The target was a bacterial gene transfer agent family protein.

Target sequence: MANKAKGIVKLNGDYSLRYTTNALVELEDAIGLTLPEILVRFERGGLGFKAIRTIVWAGLLHQFDNGDGTYDITQKEVGDLIDELGFEAVIEKAATALESAFPQSENKPNRETRRQGIEKN

Starting binder sequence: GDEDLREFFENLAEIYSPPEAFLFFLFLFRRRLRRGDVDEAIAILEAMTRFMAENPDDFKSPRGREVLEMFLELLLESSDLLEEARRRRRRRRR

The predicted pose of the binder on its target:
């Protein structure tokens, strides 16, 4: 079964959040931190408004993909959407979507084959 | 199962690094606990503890120590969530 990440979380009737691989790449690029660091800071409440808006922006990209490497949604539009829908509600839904983006247990078994000891002797 | 968590951690550690993979598991642990999924949260915590015990050198670097400090702080913060979950269970049993 070819599984896509299934963490779709509706914001309202028109918008949903989904953290695809491309969304996660855009998120890391836009913030300049690794995904694990972003996630921990997001959970602890250690991110500022710019980073939080960027997390929401990345989650919306799947709906605004132009197909040419660009996306038809801006950070400003995301900020306006957060204001419309409510900051706390959007943030909790983003956290839920991020958490559910990582279904790992039965994915491709081929990946573990080169688990050599790192050269850390 | 626990083997699936271990494999996922190892894959993340290859993509990023062992301390960074550890941070991801901290995020998952806190989310599961907030949802009241205590058994899942404990499984994640056990996987993290086992990895530290098996790979102590990965946490001796400045970044590794920083990650361990974040771990301890987050565990202390999470104790209120665990107590809240236990209180909710007692209320339901009444």
């Amino acid at each position: 079964m070819a599984n896509k990440a299934k963490g779709i979380v509706k914001l309202n009737g028109d918008y949903s959040l989904r953290y695809t691989t491309n969304a996660l790449v855009e998120l890391e690029d836009a913030i300049g931190l690794t995904l694990p660091e972003i996630l921990v800071r997001f959970e602890r409440g250690g991110l500022g408004f710019k980073a939080i808006r960027t997390i929401v922006w990345a989650g919306l990209l799947h709906q605004f993909d132009n197909g040419d490497g660009t996306y038809d949604i801006t950070q400003k539009e995301v900020g306006d959407l957060i204001d419309e829908l409510g900051f706390e509600a959007v943030i909790e839904k983003a956290a839920t979507a991020l958490e559910s983006a990582f279904p790992q247990s039965e994915n491709k078994p081929n990946r573990e084959t080169r688990r050599q000891g790192i050269e850390k002797n | 199962g626990d083997e699936d968590l271990r494999e996922f951690f190892e894959n993340l550690a290859e993509i990023y690094s062992p301390p960074e993979a550890f941070l991801f598991f901290l995020f998952l642990f806190r989310r599961r606990l907030r949802r009241g999924d205590v058994d899942e949260a404990i499984a994640i915590l056990e996987a993290m503890t086992r990895f530290m015990a098996e790979n102590p050198d990965d946490f001796k670097s400045p970044r590794g120590r920083e990650v361990l400090e974040m771990f301890l702080e987050l565990l202390l913060e999470s104790s209120d969530l665990l107590e809240e979950a236990r209180r909710r269970r007692r209320r339901r049993r009444r």

All structures and effects on binding described here were computational predictions, not measurements.

## Mutant 1: F24Y

The replacement F24Y had a positive predicted effect. In the binder's second helix, F24 had rested against target P36, L39 and F102. Tyrosine kept these contacts and added hydrogen bonds to the backbone of target L98 and E99, suggesting that its hydroxyl anchored a ring already suited to this nonpolar patch. The binder also shifted, bringing its L12 against target F102 and its L28 against target E99. This mutant became the running best.

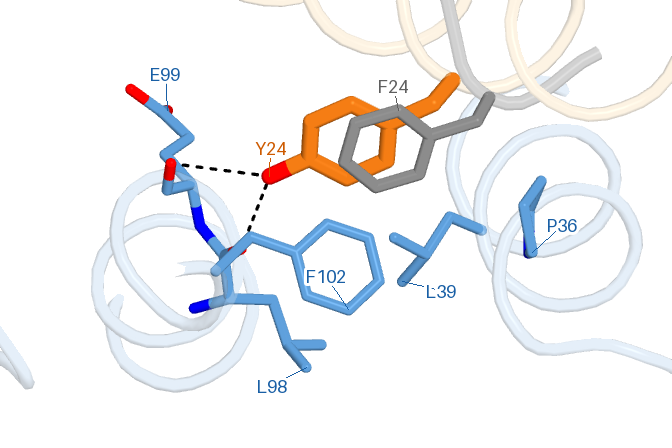
F24Y with target P36, L39, L98, E99 and F102, showing the old side chain in gray, the new one in orange and target residues in blue. Dashes in these pictures mark polar contacts in a single prediction; only those that persist from model to model count as bonds in the text.

## Mutant 2: R32A

R32A was expected to reduce affinity and was not kept. Binder R32, in the second helix, had formed a salt bridge with target E99, whereas alanine made no lasting contact. The binder moved, and its Y24 lost the hydrogen bonds to the target backbone, so the arginine may have helped to position the helix.

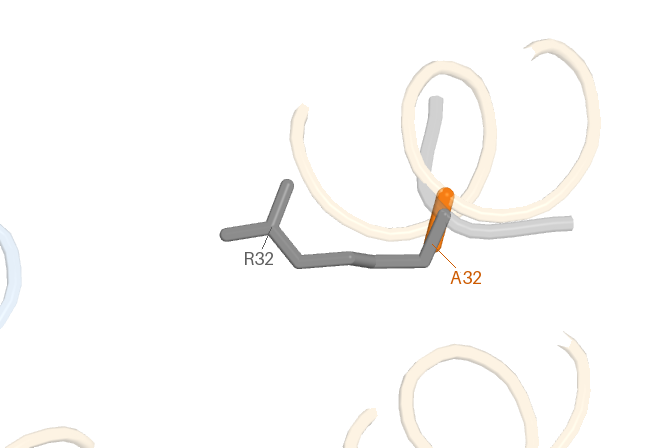
R32A, with the old binder superimposed on the new pose and no target residue near enough to be drawn.

## Mutant 3: L23F, L26E, L74F

Together, L23F, L26E and L74F left predicted binding about level with the running best, which was retained. In the second helix, F23 met target P36, E37 and V40 as leucine had, while E26 lay closer against V40 and gained a salt bridge to target R44. In the fifth helix, F74 only grazed R44, against which leucine had rested. The pose changed, and binder Y24 lost its hydrogen bonds and its contact with target P36. Gains and losses may have cancelled.

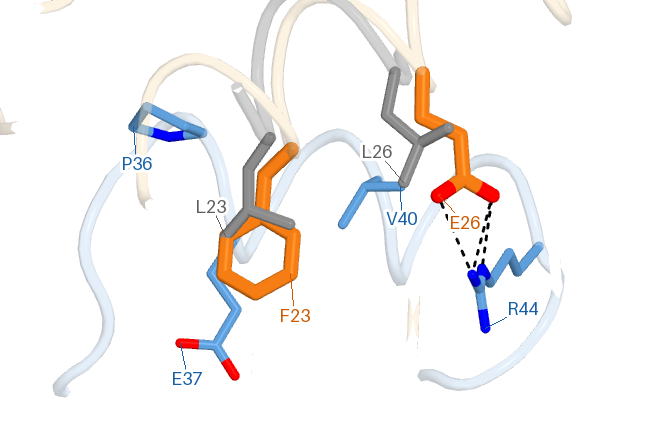
L23F and L26E beside target P36, E37, V40 and R44, with the old binder overlaid on the new pose.

## Mutant 4: Y16V

Y16V made little difference in silico and was not adopted. Y16, in the first helix, had hydrogen-bonded to target E28 and touched T34, P36 and F102. Valine reached only F102, implying that the wider contacts of tyrosine brought little net benefit.

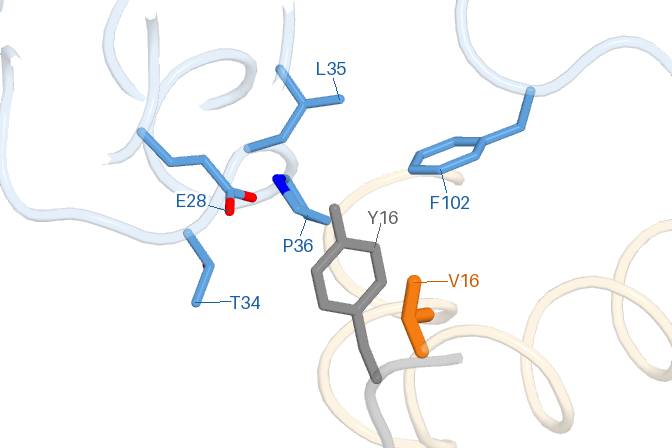
Y16V with target E28, T34, L35, P36 and F102.

## Mutant 5: I15V, F27W, R31F

The mutant carrying I15V, F27W and R31F was expected to be a weaker binder and was discarded. Binder position 15 had no consistent contact either way, and W27 retained the contacts of F27 with target L39, E43, L98 and E99. F31 lay against target A95, T96 and E99 but lacked arginine's salt bridges to E92 and E99 and its hydrogen bond to T96. Binder Y24 also lost its hydrogen bonds. Removing a positive charge from the second helix beside this acidic patch was a plausible cause, though not an isolated one.

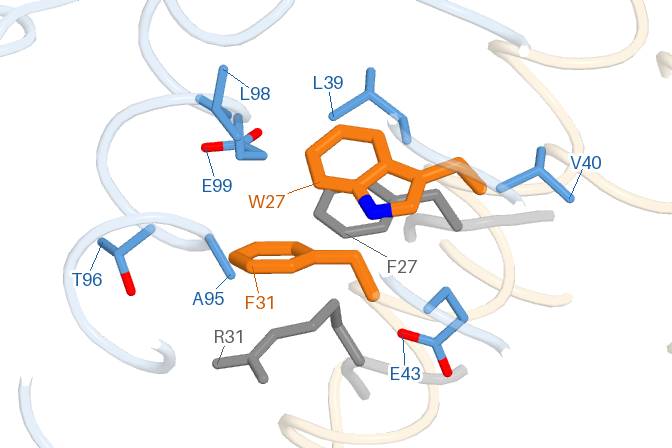
F27W and R31F with target L39, V40, E43, A95, T96, L98 and E99.

## Mutant 6: E14Q, L23Y, R31K

With E14Q, L23Y and R31K, the design underperformed the running best in silico and was set aside. Position 14, in the first helix, stayed off the interface, and Y23 kept the same partners as leucine. K31 preserved the salt bridge to target E99 but no longer reached E92, A95 or T96, and binder Y24 lost its hydrogen bonds as the pose changed. Lysine's single amino group probably could not span the site as arginine's broad guanidinium group had.

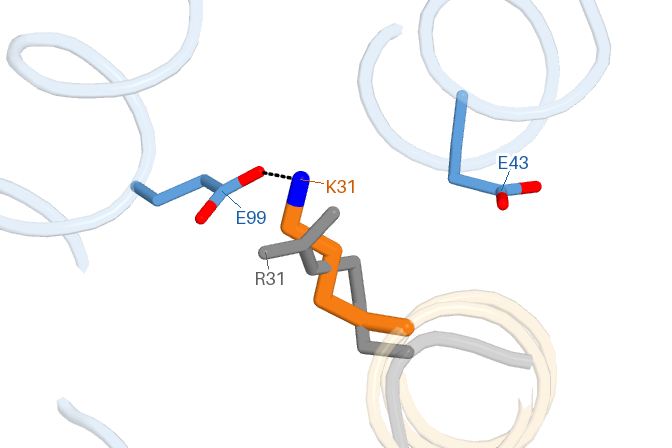
R31K near target E43 and E99, with the old binder superimposed on the new pose.

## Mutant 7: L12K

L12K made the design much less likely to bind, by the model, and was rejected. Leucine in the first helix had covered target F102, a loop residue, whereas lysine found no stable partner and the binder shifted. A charged side chain appeared poorly suited to this aromatic surface.

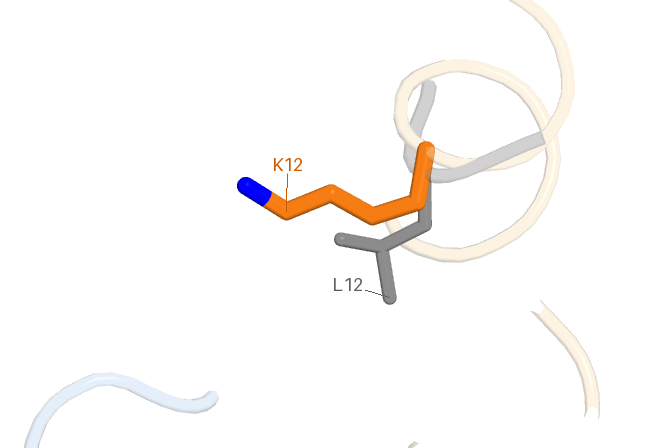
L12K, with the old binder overlaid on the new pose and no target residue within drawing distance.

## Mutant 8: Y24L, R31E, E73M

The predicted effect of Y24L, R31E and E73M was strongly negative, and none was kept. Binder L24 still occupied the nonpolar patch but had no hydroxyl to offer the target backbone. E31 gave up the salt bridges to target E92 and E99 and placed a negative charge near E43. In the fifth helix, M73 lost the salt bridge to target R44. Each change could have contributed.

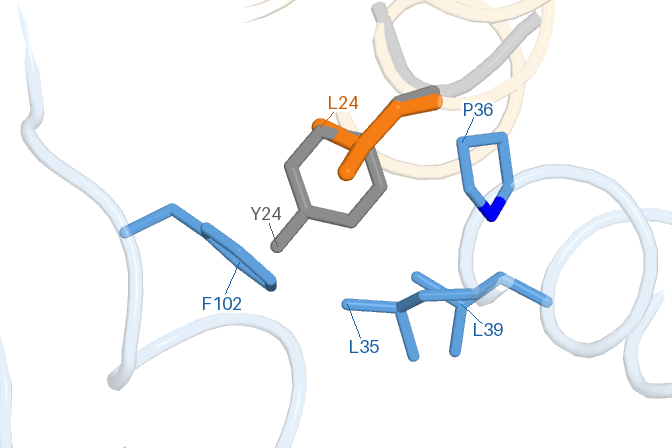
Y24L with target L35, P36, L39 and F102, the old binder being aligned to the new pose.

## Mutant 9: L12P

L12P was expected to weaken binding, so the running best stood. Proline still touched target F102, but the binder moved and its Y24 lost the hydrogen bond to target L98. Proline lacks a backbone amide hydrogen and may have distorted the first helix.

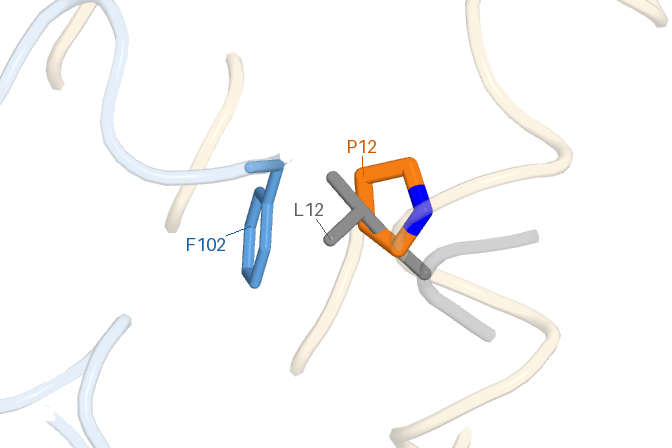
L12P beside target F102, with the old binder superimposed on the new pose.

## Mutant 10: E20K, R63H, E73D

Combining E20K, R63H and E73D reduced predicted affinity, and the mutant was dropped. K20, in the second helix, lay against target T34, P36 and E37 but lost glutamate's hydrogen bond to T34. In the fifth helix, the shorter H63 and D73 only brushed target E37 and R44, respectively, where there had been salt bridges. These losses apparently outweighed any relief of repulsion between binder E20 and target E37.

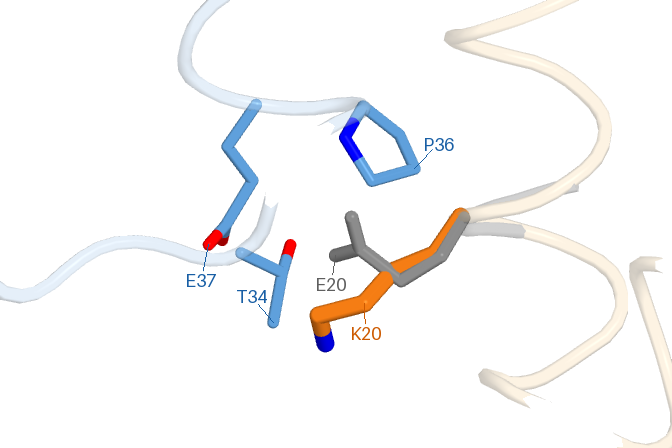
E20K with target T34, P36 and E37, the old binder being overlaid on the new pose.

## Mutant 11: Y16F, F27M, R30Q

The Y16F, F27M and R30Q mutant underperformed in silico and was not carried forward. F16 could not hydrogen-bond to target E28, although mutant 4 had tolerated that loss. In the second helix, M27 touched target L39 and V40 but not E43, L98 or E99, and Q30 lost the salt bridge to E43. Binder F8 and L12 also left target F102 as the pose shifted. The second-helix replacements seemed the likelier causes but could not be separated.

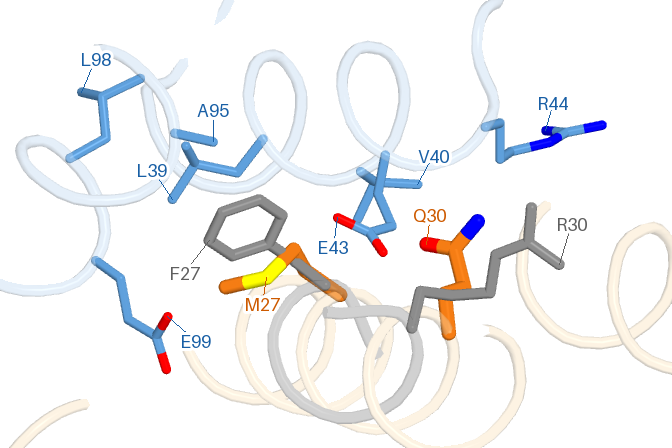
F27M and R30Q with target L39, V40, E43, R44, A95, L98 and E99.

## Mutant 12: N11Q, L12V, L74A

N11Q, L12V and L74A were together roughly neutral by the model, leaving the running best unchanged. In the first helix, Q11 came just within reach of target P103, while V12 maintained contact with F102, joined by binder I15. A74 no longer reached target R44. A smaller nonpolar residue thus seemed acceptable at position 12 in this combination, unlike lysine or proline alone.

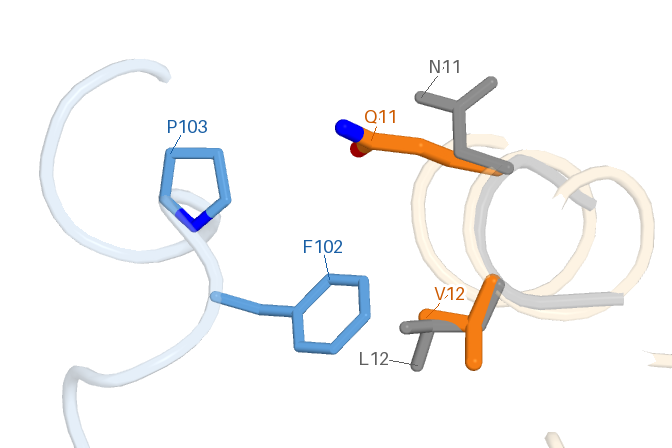
N11Q and L12V near target F102 and P103, with the old binder aligned to the new pose.

## Mutant 13: Y16V, F22I, E77D

Y16V, F22I and E77D were jointly expected to enhance affinity, and joined F24Y in the new running best. V16 again touched only target F102. Position 22, in the second helix, had no persistent target contact before or after, and D77, in the fifth, preserved the salt bridge to target R44. Binder E20 no longer lay close to the like-charged target E37, but this had also occurred with Y16V alone, which was neutral. The contacts therefore did not explain the gain.

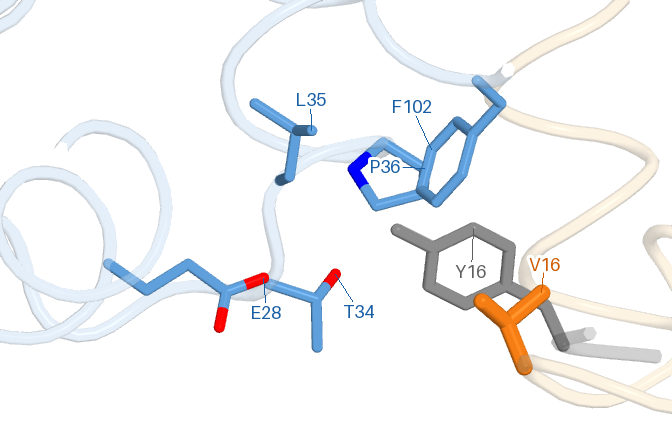
Y16V beside target E28, T34, L35, P36 and F102.

## Mutant 14: E20I, R32L, M70N

By the model, E20I, R32L and M70N made binding far less likely, and they were rejected. E20 had hydrogen-bonded to target T34, R32 had paired with target E99, and M70, in the fifth helix, had skimmed target E37 and V40. The mutant could not be placed reliably on the target, so loss of the polar contacts remained a tentative explanation.

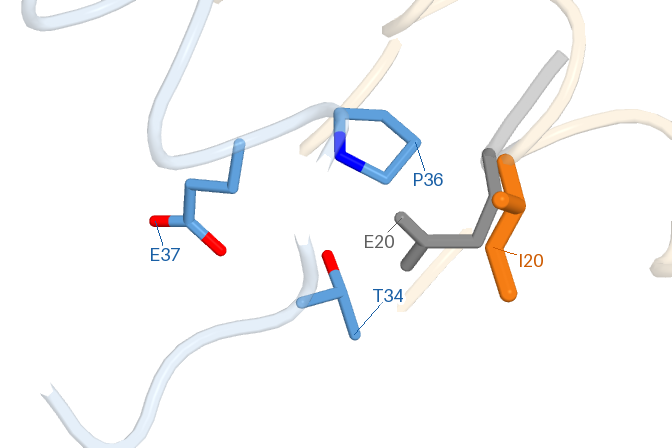
E20I with target T34, P36 and E37, the mutant being superimposed on the earlier design's pose.

## Mutant 15: R31K

R31K alone greatly underperformed the running best in silico and was not retained. Lysine touched target E99, but the salt bridges to E92 and E99 and the hydrogen bond to T96 disappeared. The binder shifted, and its F8 and V16 parted from target F102. Because charge was conserved, the result pointed to arginine's reach and hydrogen-bonding geometry.

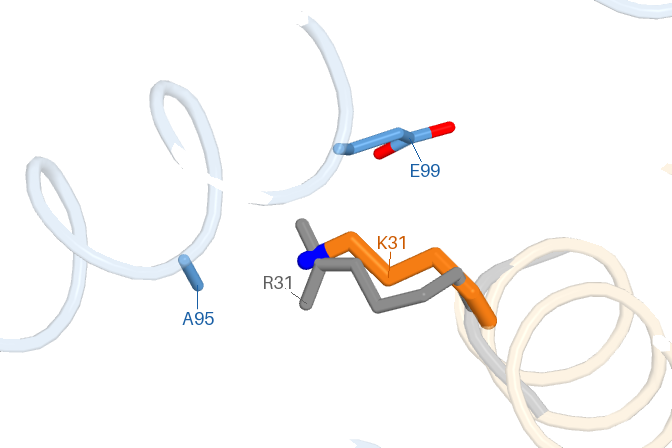
R31K beside target A95 and E99, with the old binder overlaid on the new pose.

## Mutant 16: E20L, R31N, R32I

E20L, R31N and R32I were expected to give a much weaker binder and were discarded. No reliable complex emerged, so the new contacts were unknown. Leucine could not reproduce the side-chain hydrogen bond to target T34, and removing both arginines probably left the acidic patch at target E92 and E99 poorly complemented.

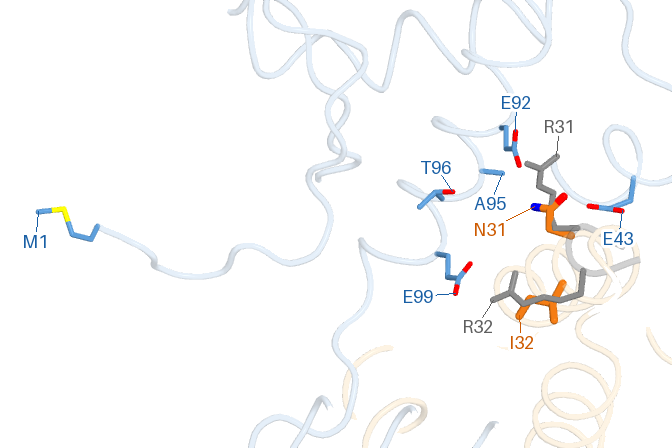
R31N and R32I with target M1, E43, E92, A95, T96 and E99.

## The resulting design and the target's preferences

Mutant 13 was the best design overall. Carrying Y16V, F22I, F24Y and E77D, it far outperformed the starting binder in silico, and its interface was predicted with confidence.

Final binder sequence: GDEDLREFFENLAEIVSPPEAILYFLFLFRRRLRRGDVDEAIAILEAMTRFMAENPDDFKSPRGREVLEMFLELLLDSSDLLEEARRRRRRRRR

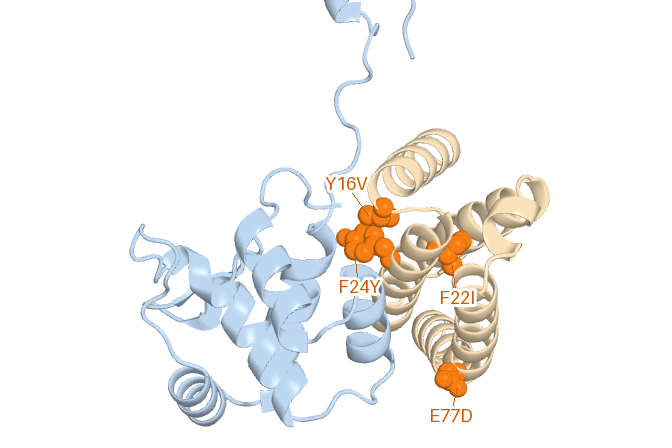
The final complex, with the target in pale blue, the binder in pale orange and side chains that differ from the start as orange spheres.

The predictions favored a nonpolar core bordered by complementary charges, carried mainly by the binder's second helix. Single replacements supported tyrosine at binder position 24, where it combined ring contacts with hydrogen bonds to the target backbone, and arginines at 31 and 32, facing the acidic patch around target E99. Binder position 12 was best served by a nonpolar, helix-compatible residue against target F102, alongside binder F8 and V16.

Combined replacements gave less direct support for keeping binder F27 against target L39 and L98, binder E20 at target T34, and the salt bridges from binder R30, R63 and E73 to target E43, E37 and R44, respectively. Binder positions 16, 23, 26 and 74 appeared more permissive. The predictions disfavored lysine or proline at 12, loss of arginine at 32, and every mutant that replaced R31, even with lysine.